Q: What surface does this minibinder cover on its target, a DUF433 domain-containing protein from the Bacteroidota/Chlorobiota group?

Target: MIAVKEFITIDQDILFGKPVFKGTRVPVESLIDHLENGITLDEFLEDFPSVKKEQAIAILEIANTILMSSNIEKLYEAVA

Starting binder: MSRKKKREIFQKFYDVIDVFIKDNGPSGGNPEIRDLKKEILDIQDKEDEKFLKRARELSNLIIKDKKSSPELKKAAKDLLKAVNQ

Computed backbone of the complex, before any changes:
């Protein structure tokens, strides 16, 4: 939780509060969408040079931490 | 559409958002224009053809709206030109 503010900005004055990489107007969601479409991390960073590699990696680590939370077991066991 | 062209269009779209919020605040202004901007943000990177169609609609709404500042209309015209190329 504390590390999130180091890498993400949520500010109503920036894209109506859509989460962006800190210091940029680039949505965090855009990284995920690019990766899902086969664009590499390096290609994403070339396309969005305002985003630093450590910011992108930090977002992926945060996503993994959330995925590895105690709720993943509940999701797995809820399969009907 | 190429990734370079898409990036250009996104930057011009963000410029439109920046000017709109500067003019009206994030909660103010013409609600039809504000809500359309939020919709376009949600489909960015997901549905290129729909994004372009909505971006054209947004640009035209801003240009037509008599309450739009000259700066906002300029940003909207720049976006429209990029989308139509």
């Amino acid at each position: 939780m504390i590390a999130v503010k180091e890498f993400i900005t949520i500010d109503q004055d920036i894209l109506f509060g859509k989460p962006v990489f800190k210091g940029t107007r680039v949505p965090v969601e855009s990284l995920i969408d690019h990766l899902e479409n086969g664009i590499t991390l390096d290609e994403f960073l070339e396309d969005f040079p305002s985003v630093k590699k450590e910011q992108a990696i930090a977002i992926l680590e945060i996503a993994n931490t959330i995925l590895m939370s105690s709720n993943i077991e509940k999701l797995y066991e809820a399969v009907a | 559409m190429s990734r370079k062209k898409k990036r250009e269009i996104f930057q011009k779209f963000y410029d439109v958002i920046d000017v709109f919020i500067k003019d009206n605040g994030p909660s103010g202004g013409n609600p039809e224009i504000r809500d359309l901007k939020k919709e376009i943000l949600d489909i960015q990177d997901k549905e290129d053809e729909k994004f372009l169609k909505r971006a054209r609609e947004l640009s035209n709404l801003i240009i037509k709206d008599k309450k739009s500042s000259p700066e906002l209309k300029k940003a909207a015209k720049d976006l429209l030109k990029a989308v139509n190329q």

A: It covers target loops bearing hydrophobic Leu15 and Phe16 and basic Lys18 and Arg25, along with helices bearing acidic Glu29, Asp33 and Asp47. The binder meets them with two helices and nearby loops. All structures and outcomes here are computed from predicted interfaces rather than measured.

Q: How does the binder fare in the first round, with p.Ile17Val + p.Asp45Asn?

A: Ile17, in helix 1, touches target Leu15 and Phe16. Loop residue Asp45 hydrogen-bonds to target Ser30, close to the like-charged Asp33. The pair is predicted to be harmless, and the start remains the running best. Both replacements keep those contacts. The charge repulsion goes and new contacts form elsewhere, but a salt bridge to target Lys18 is lost, so the effects may cancel.

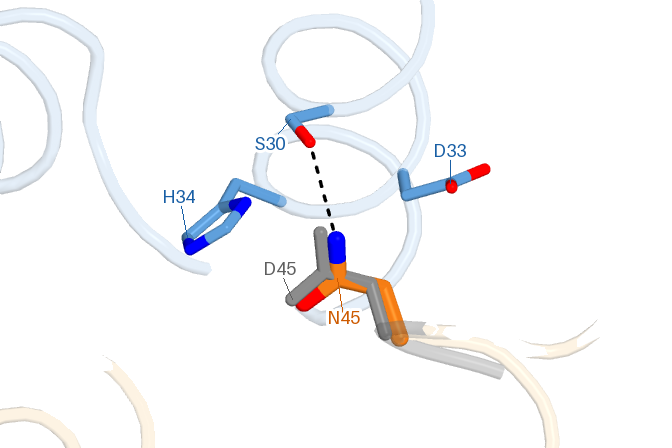
The p.Asp45Asn site with target Ser30, Asp33 and His34, showing the old side chain in gray, the new in orange and target residues in blue. In every panel, a dashed line is a polar contact in that particular model; the text follows the consensus of the predictions, so the two can differ.

Q: What about p.Asp15Leu + p.Lys46Met?

A: Binder Asp15 forms a salt bridge with target Arg25, as loop residue Lys46 does with target Glu29 and Asp33. The variant ranks far worse. It has no reliable placement, plausibly because neutral side chains cannot replace those charge pairs.

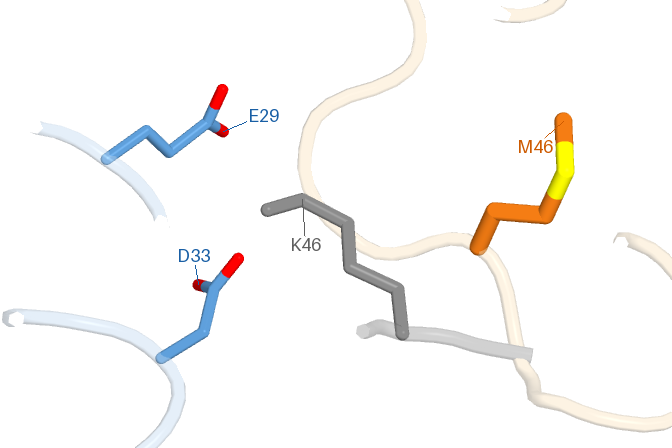
Target Glu29 and Asp33 with p.Lys46Met, overlaid on the earlier pose.

Q: And p.Ile21Met?

A: Ile21, in helix 1, rests against target Asp13 and Phe16. This mutation is predicted to be very harmful. Its new contacts are uncertain, but flexible methionine may fill the space less well than branched isoleucine.

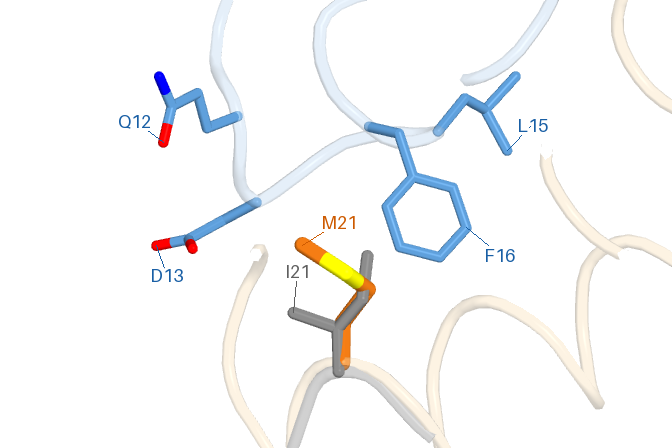
Target Gln12, Asp13, Leu15 and Phe16 with p.Ile21Met, overlaid on the earlier pose.

Q: What happens with p.Asp18Trp + p.Gln44Phe?

A: Binder Asp18 pairs with target Arg25, while Gln44, in helix 2, only grazes target Pro27 and Asp33. The design ranks far worse, with no dependable docking. The lost salt bridge or the added bulk could be responsible.

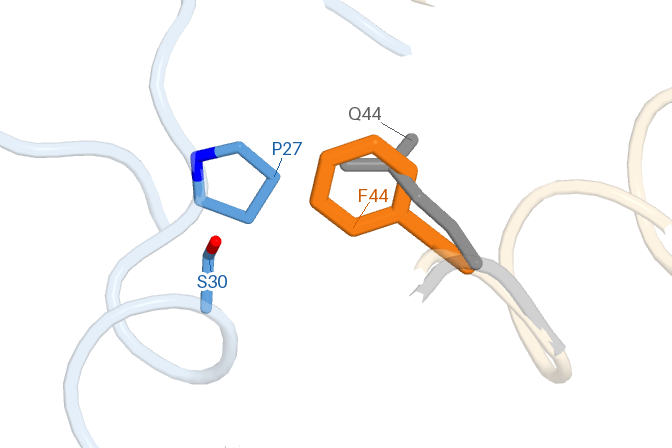
Target Pro27 and Ser30 with p.Gln44Phe, overlaid on the earlier pose.

Q: How does p.Arg3Asn compare?

A: Arg3, early in helix 1, lies against target Asp47 and forms a salt bridge with it. Replacing it is predicted to be very harmful. The complex becomes uncertain, probably because asparagine lacks both the reach and the charge.

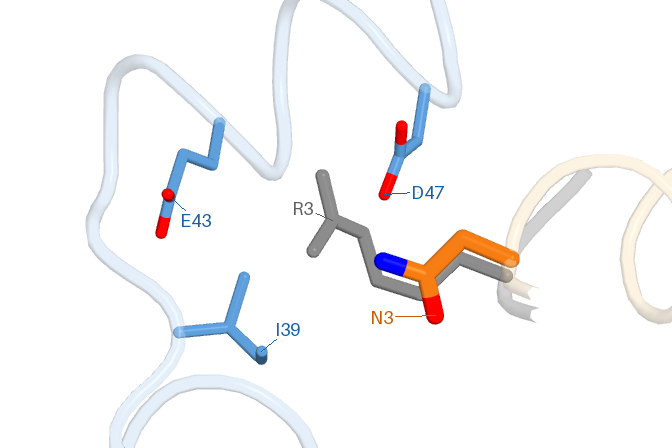
Target Ile39, Glu43 and Asp47 with p.Arg3Asn, overlaid on the earlier pose.

Q: And p.Asp42Glu + p.Lys46Asn?

A: Asp42, in helix 2, pairs with target Lys18, and binder Lys46 with target Glu29 and Asp33. This combination ranks far worse and cannot be placed reliably. Glutamate keeps its charge, so suspicion falls on losing Lys46 again, though neither mutation is isolated.

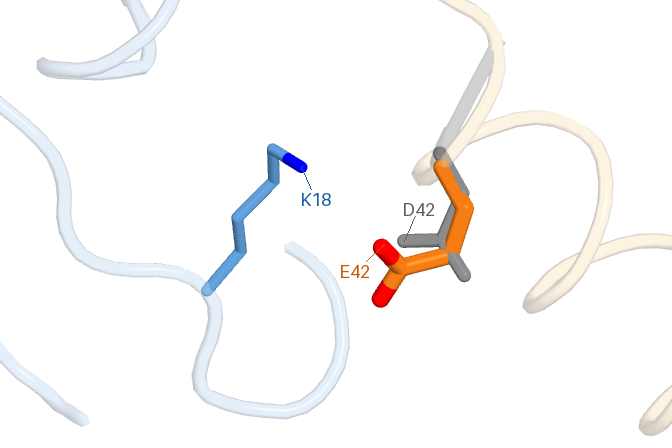
Target Lys18 with p.Asp42Glu, overlaid on the earlier pose.

Q: What does p.Asp15Trp do?

A: It removes one of the binder's acidic partners for target Arg25, and is predicted to be very harmful. No trustworthy pose emerges. Both leucine and tryptophan give up the salt bridge, which suggests that charge matters here.

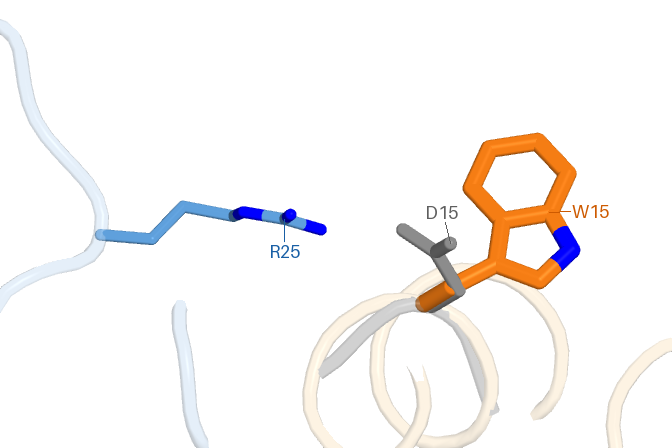
Target Arg25 with p.Asp15Trp, overlaid on the earlier pose.

Q: How about p.Arg7His + p.Tyr14Ile?

A: In helix 1, Arg7 hydrogen-bonds to the backbone of target Asp47, and Tyr14 lies against target Leu15 and Arg25. The pair ranks far worse, leaving the contacts unclear. Losing tyrosine's broad ring may be costly, but either mutation could contribute.

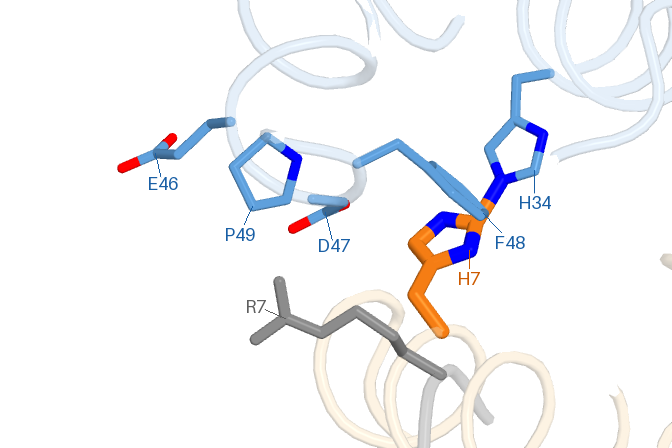
The p.Arg7His site with target His34, Glu46, Asp47, Phe48 and Pro49.

Q: And p.Arg3Asn + p.Gln44Tyr?

A: Binder Arg3 pairs with target Asp47, while Gln44 skims target Pro27 and Asp33. Together the mutations are predicted to be very harmful. Docking is again unreliable, and losing Arg3 is enough to account for that.

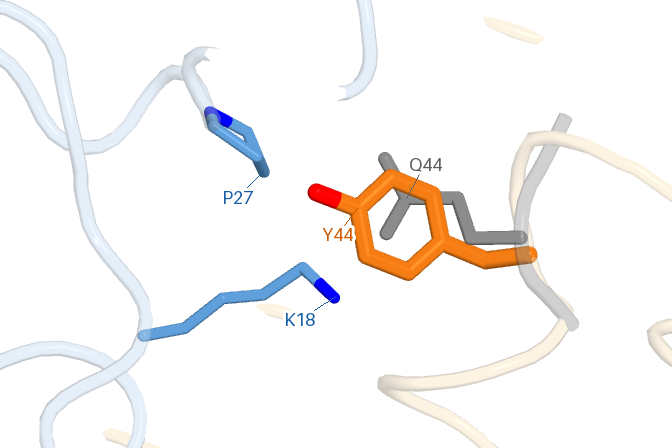
Target Lys18 and Pro27 with p.Gln44Tyr, overlaid on the earlier pose.

Q: What comes of p.Ile17Ser + p.Gln44Thr?

A: Binder Ile17 sits against target Leu15 and Phe16, while Gln44 makes only glancing contact. The variant ranks worse, with no clear placement. Unlike valine, small polar serine probably covers that hydrophobic pair poorly, although the threonine may share the blame.

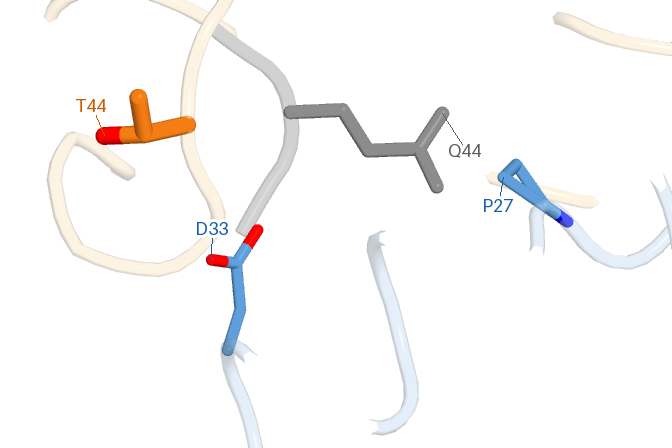
Target Pro27 and Asp33 with p.Gln44Thr, overlaid on the earlier pose.

Q: And p.Phe20Tyr + p.Ser27Gly?

A: Phe20, in helix 1, touches target Phe16, and loop residue Ser27 has no consistent target partner. This design ranks far worse, and its pose is unresolved. A hydroxyl may be unwelcome at the hydrophobic contact, or glycine may loosen the loop.

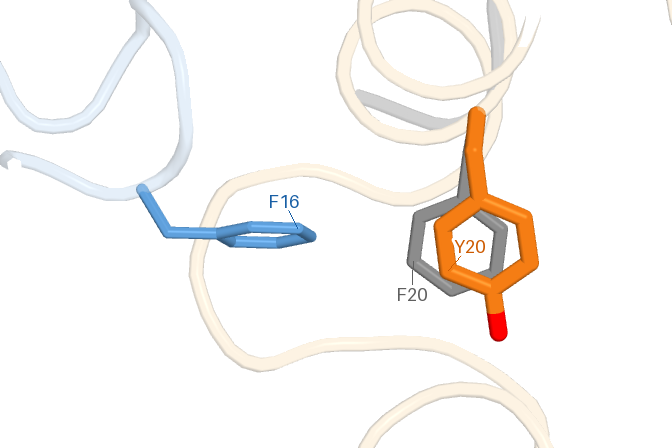
Target Phe16 with p.Phe20Tyr, overlaid on the earlier pose.

Q: What about p.Lys37Met?

A: Lys37, in helix 2, also leans on target Phe16. The mutation is predicted to be very helpful, and this design becomes the running best. Met37 touches the same ring, so no new partner explains the gain. Methionine likely offers similar reach without holding a charge in hydrophobic surroundings.

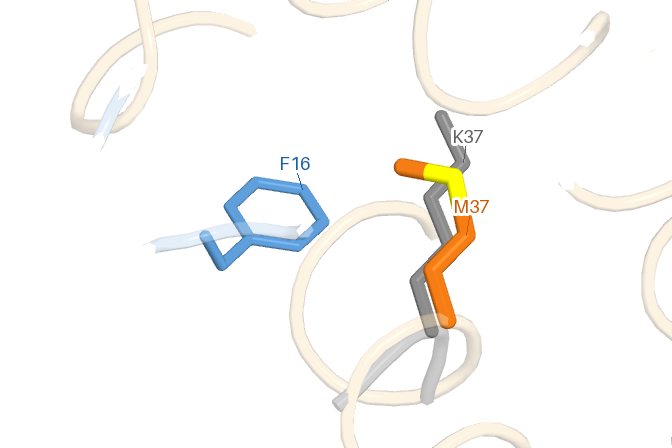
The p.Lys37Met site with target Phe16.

Q: With Met37 carried forward, how does p.Arg7Tyr fare?

A: Binder Arg7 now touches target Pro49 as well as Asp47, keeping its backbone hydrogen bond. The swap is predicted to be harmless, and is not kept. Tyr7 contacts target Asp47 and Phe48, and binder Gln44 gains a hydrogen bond to target Ser30, perhaps offsetting the lost one.

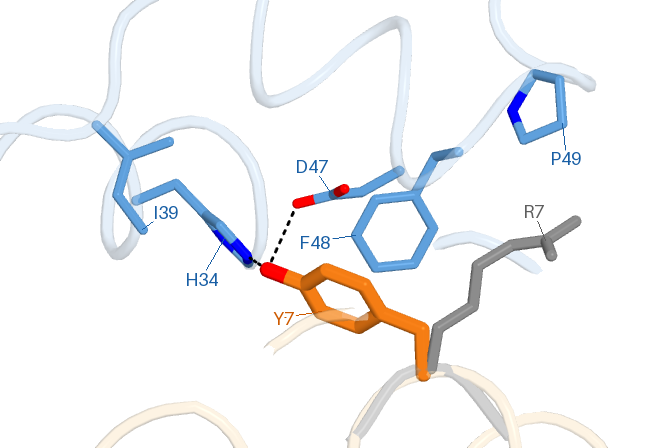
The p.Arg7Tyr site with target His34, Ile39, Asp47, Phe48 and Pro49.

Q: And p.Arg7Phe?

A: It replaces the same arginine beside target Asp47 and Pro49, and ranks about level, so the running best stands. Phe7 touches both residues plus target Phe48, while binder Leu41 gains a backbone hydrogen bond to target Lys18. Arginine appears dispensable here, which points toward Tyr14 as the costly loss in the earlier pair.

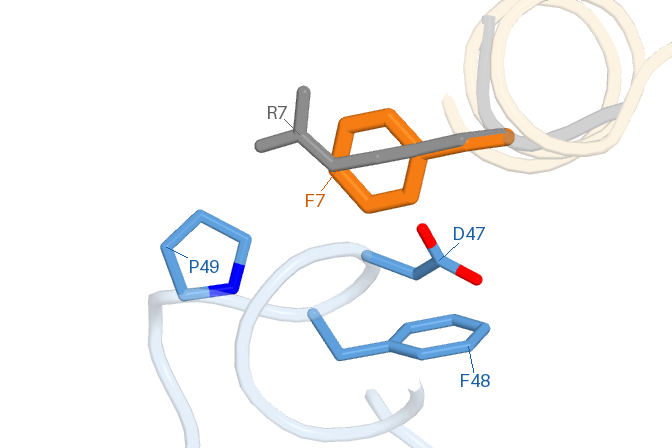
The p.Arg7Phe site with target Asp47, Phe48 and Pro49.

Q: What happens with p.Arg7Ala + p.Phe10Ile?

A: Arg7 contacts target Asp47 and Pro49, and Phe10, a helical turn along, contacts target Phe48. The pair ranks better and becomes the running best. Both new side chains meet Phe48, and backbone hydrogen bonds appear from binder Gln11 to target Arg25 and binder Asp45 to target Asn37. Smaller side chains may let the helix settle closer, but neither mutation can be credited alone.

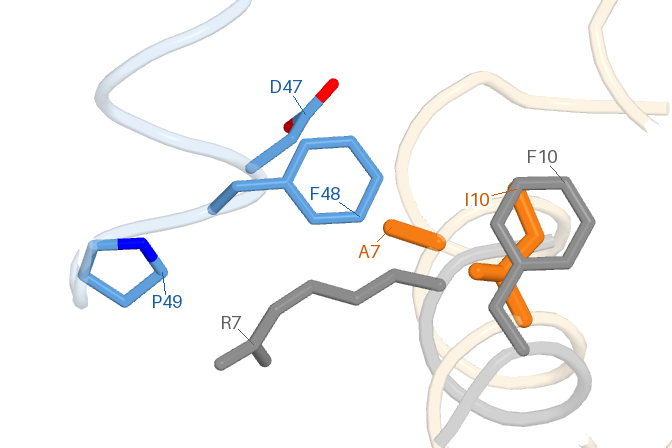
The p.Arg7Ala + p.Phe10Ile sites with target Asp47, Phe48 and Pro49.

Q: On that design, what does p.Met37Leu + p.Lys38Val do?

A: Binder Met37 and Lys38 both rest on target Phe16. The changes are predicted to be harmless, leaving the running best as it is. Leu37 and Val38 retain that contact, suggesting that position 37 suits a hydrophobic side chain and need not be methionine.

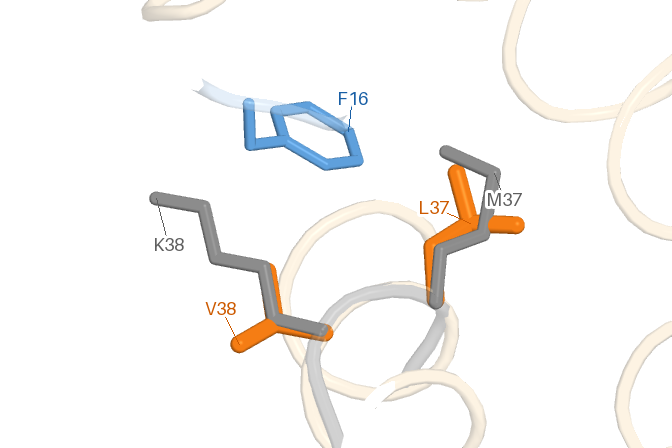
The p.Met37Leu + p.Lys38Val sites with target Phe16.

Q: Which design ranks best overall?

A: The one carrying p.Arg7Ala + p.Phe10Ile + p.Lys37Met, which ranks far better than the start and has a confidently predicted interface.

Its sequence: MSRKKKAEIIQKFYDVIDVFIKDNGPSGGNPEIRDLMKEILDIQDKEDEKFLKRARELSNLIIKDKKSSPELKKAAKDLLKAVNQ

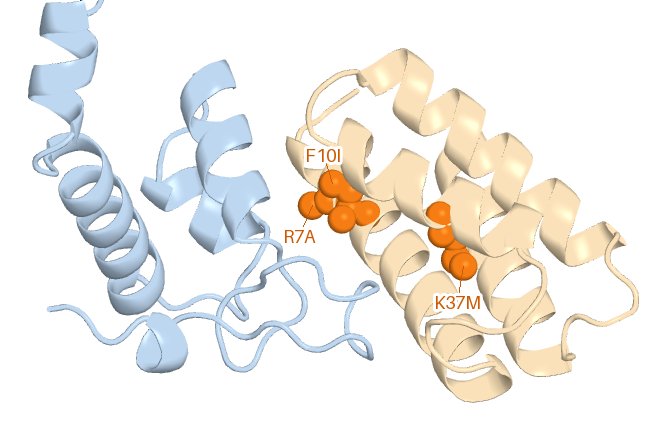
The whole final complex, with the target pale blue, the binder pale orange and side chains that differ from the start as orange spheres.

Q: What does this target want from a binder?

A: The predictions favor hydrophobic cover for target Leu15 and Phe16, from binder Tyr14, Ile17, Phe20, Ile21, Leu41 and Met37. Single mutations support Ile21 and Met37 most directly, while valine at 17 and leucine at 37 appear tolerated. Against target Phe48, they favor the compact pairing of Ala7 and Ile10.

Around those patches, they favor complementary charges: binder Arg3 by target Glu43, Glu46 and Asp47, binder Asp15 and Asp18 by target Arg25, binder Asp42 by target Lys18, and binder Lys46 by target Glu29 and Asp33. The evidence is cleanest for Arg3 and Asp15, since the others change only in pairs. The predictions argue against removing those charges, keeping lysine at 37 or placing methionine at 21, and, less certainly, against adding polar groups at 17 or 20.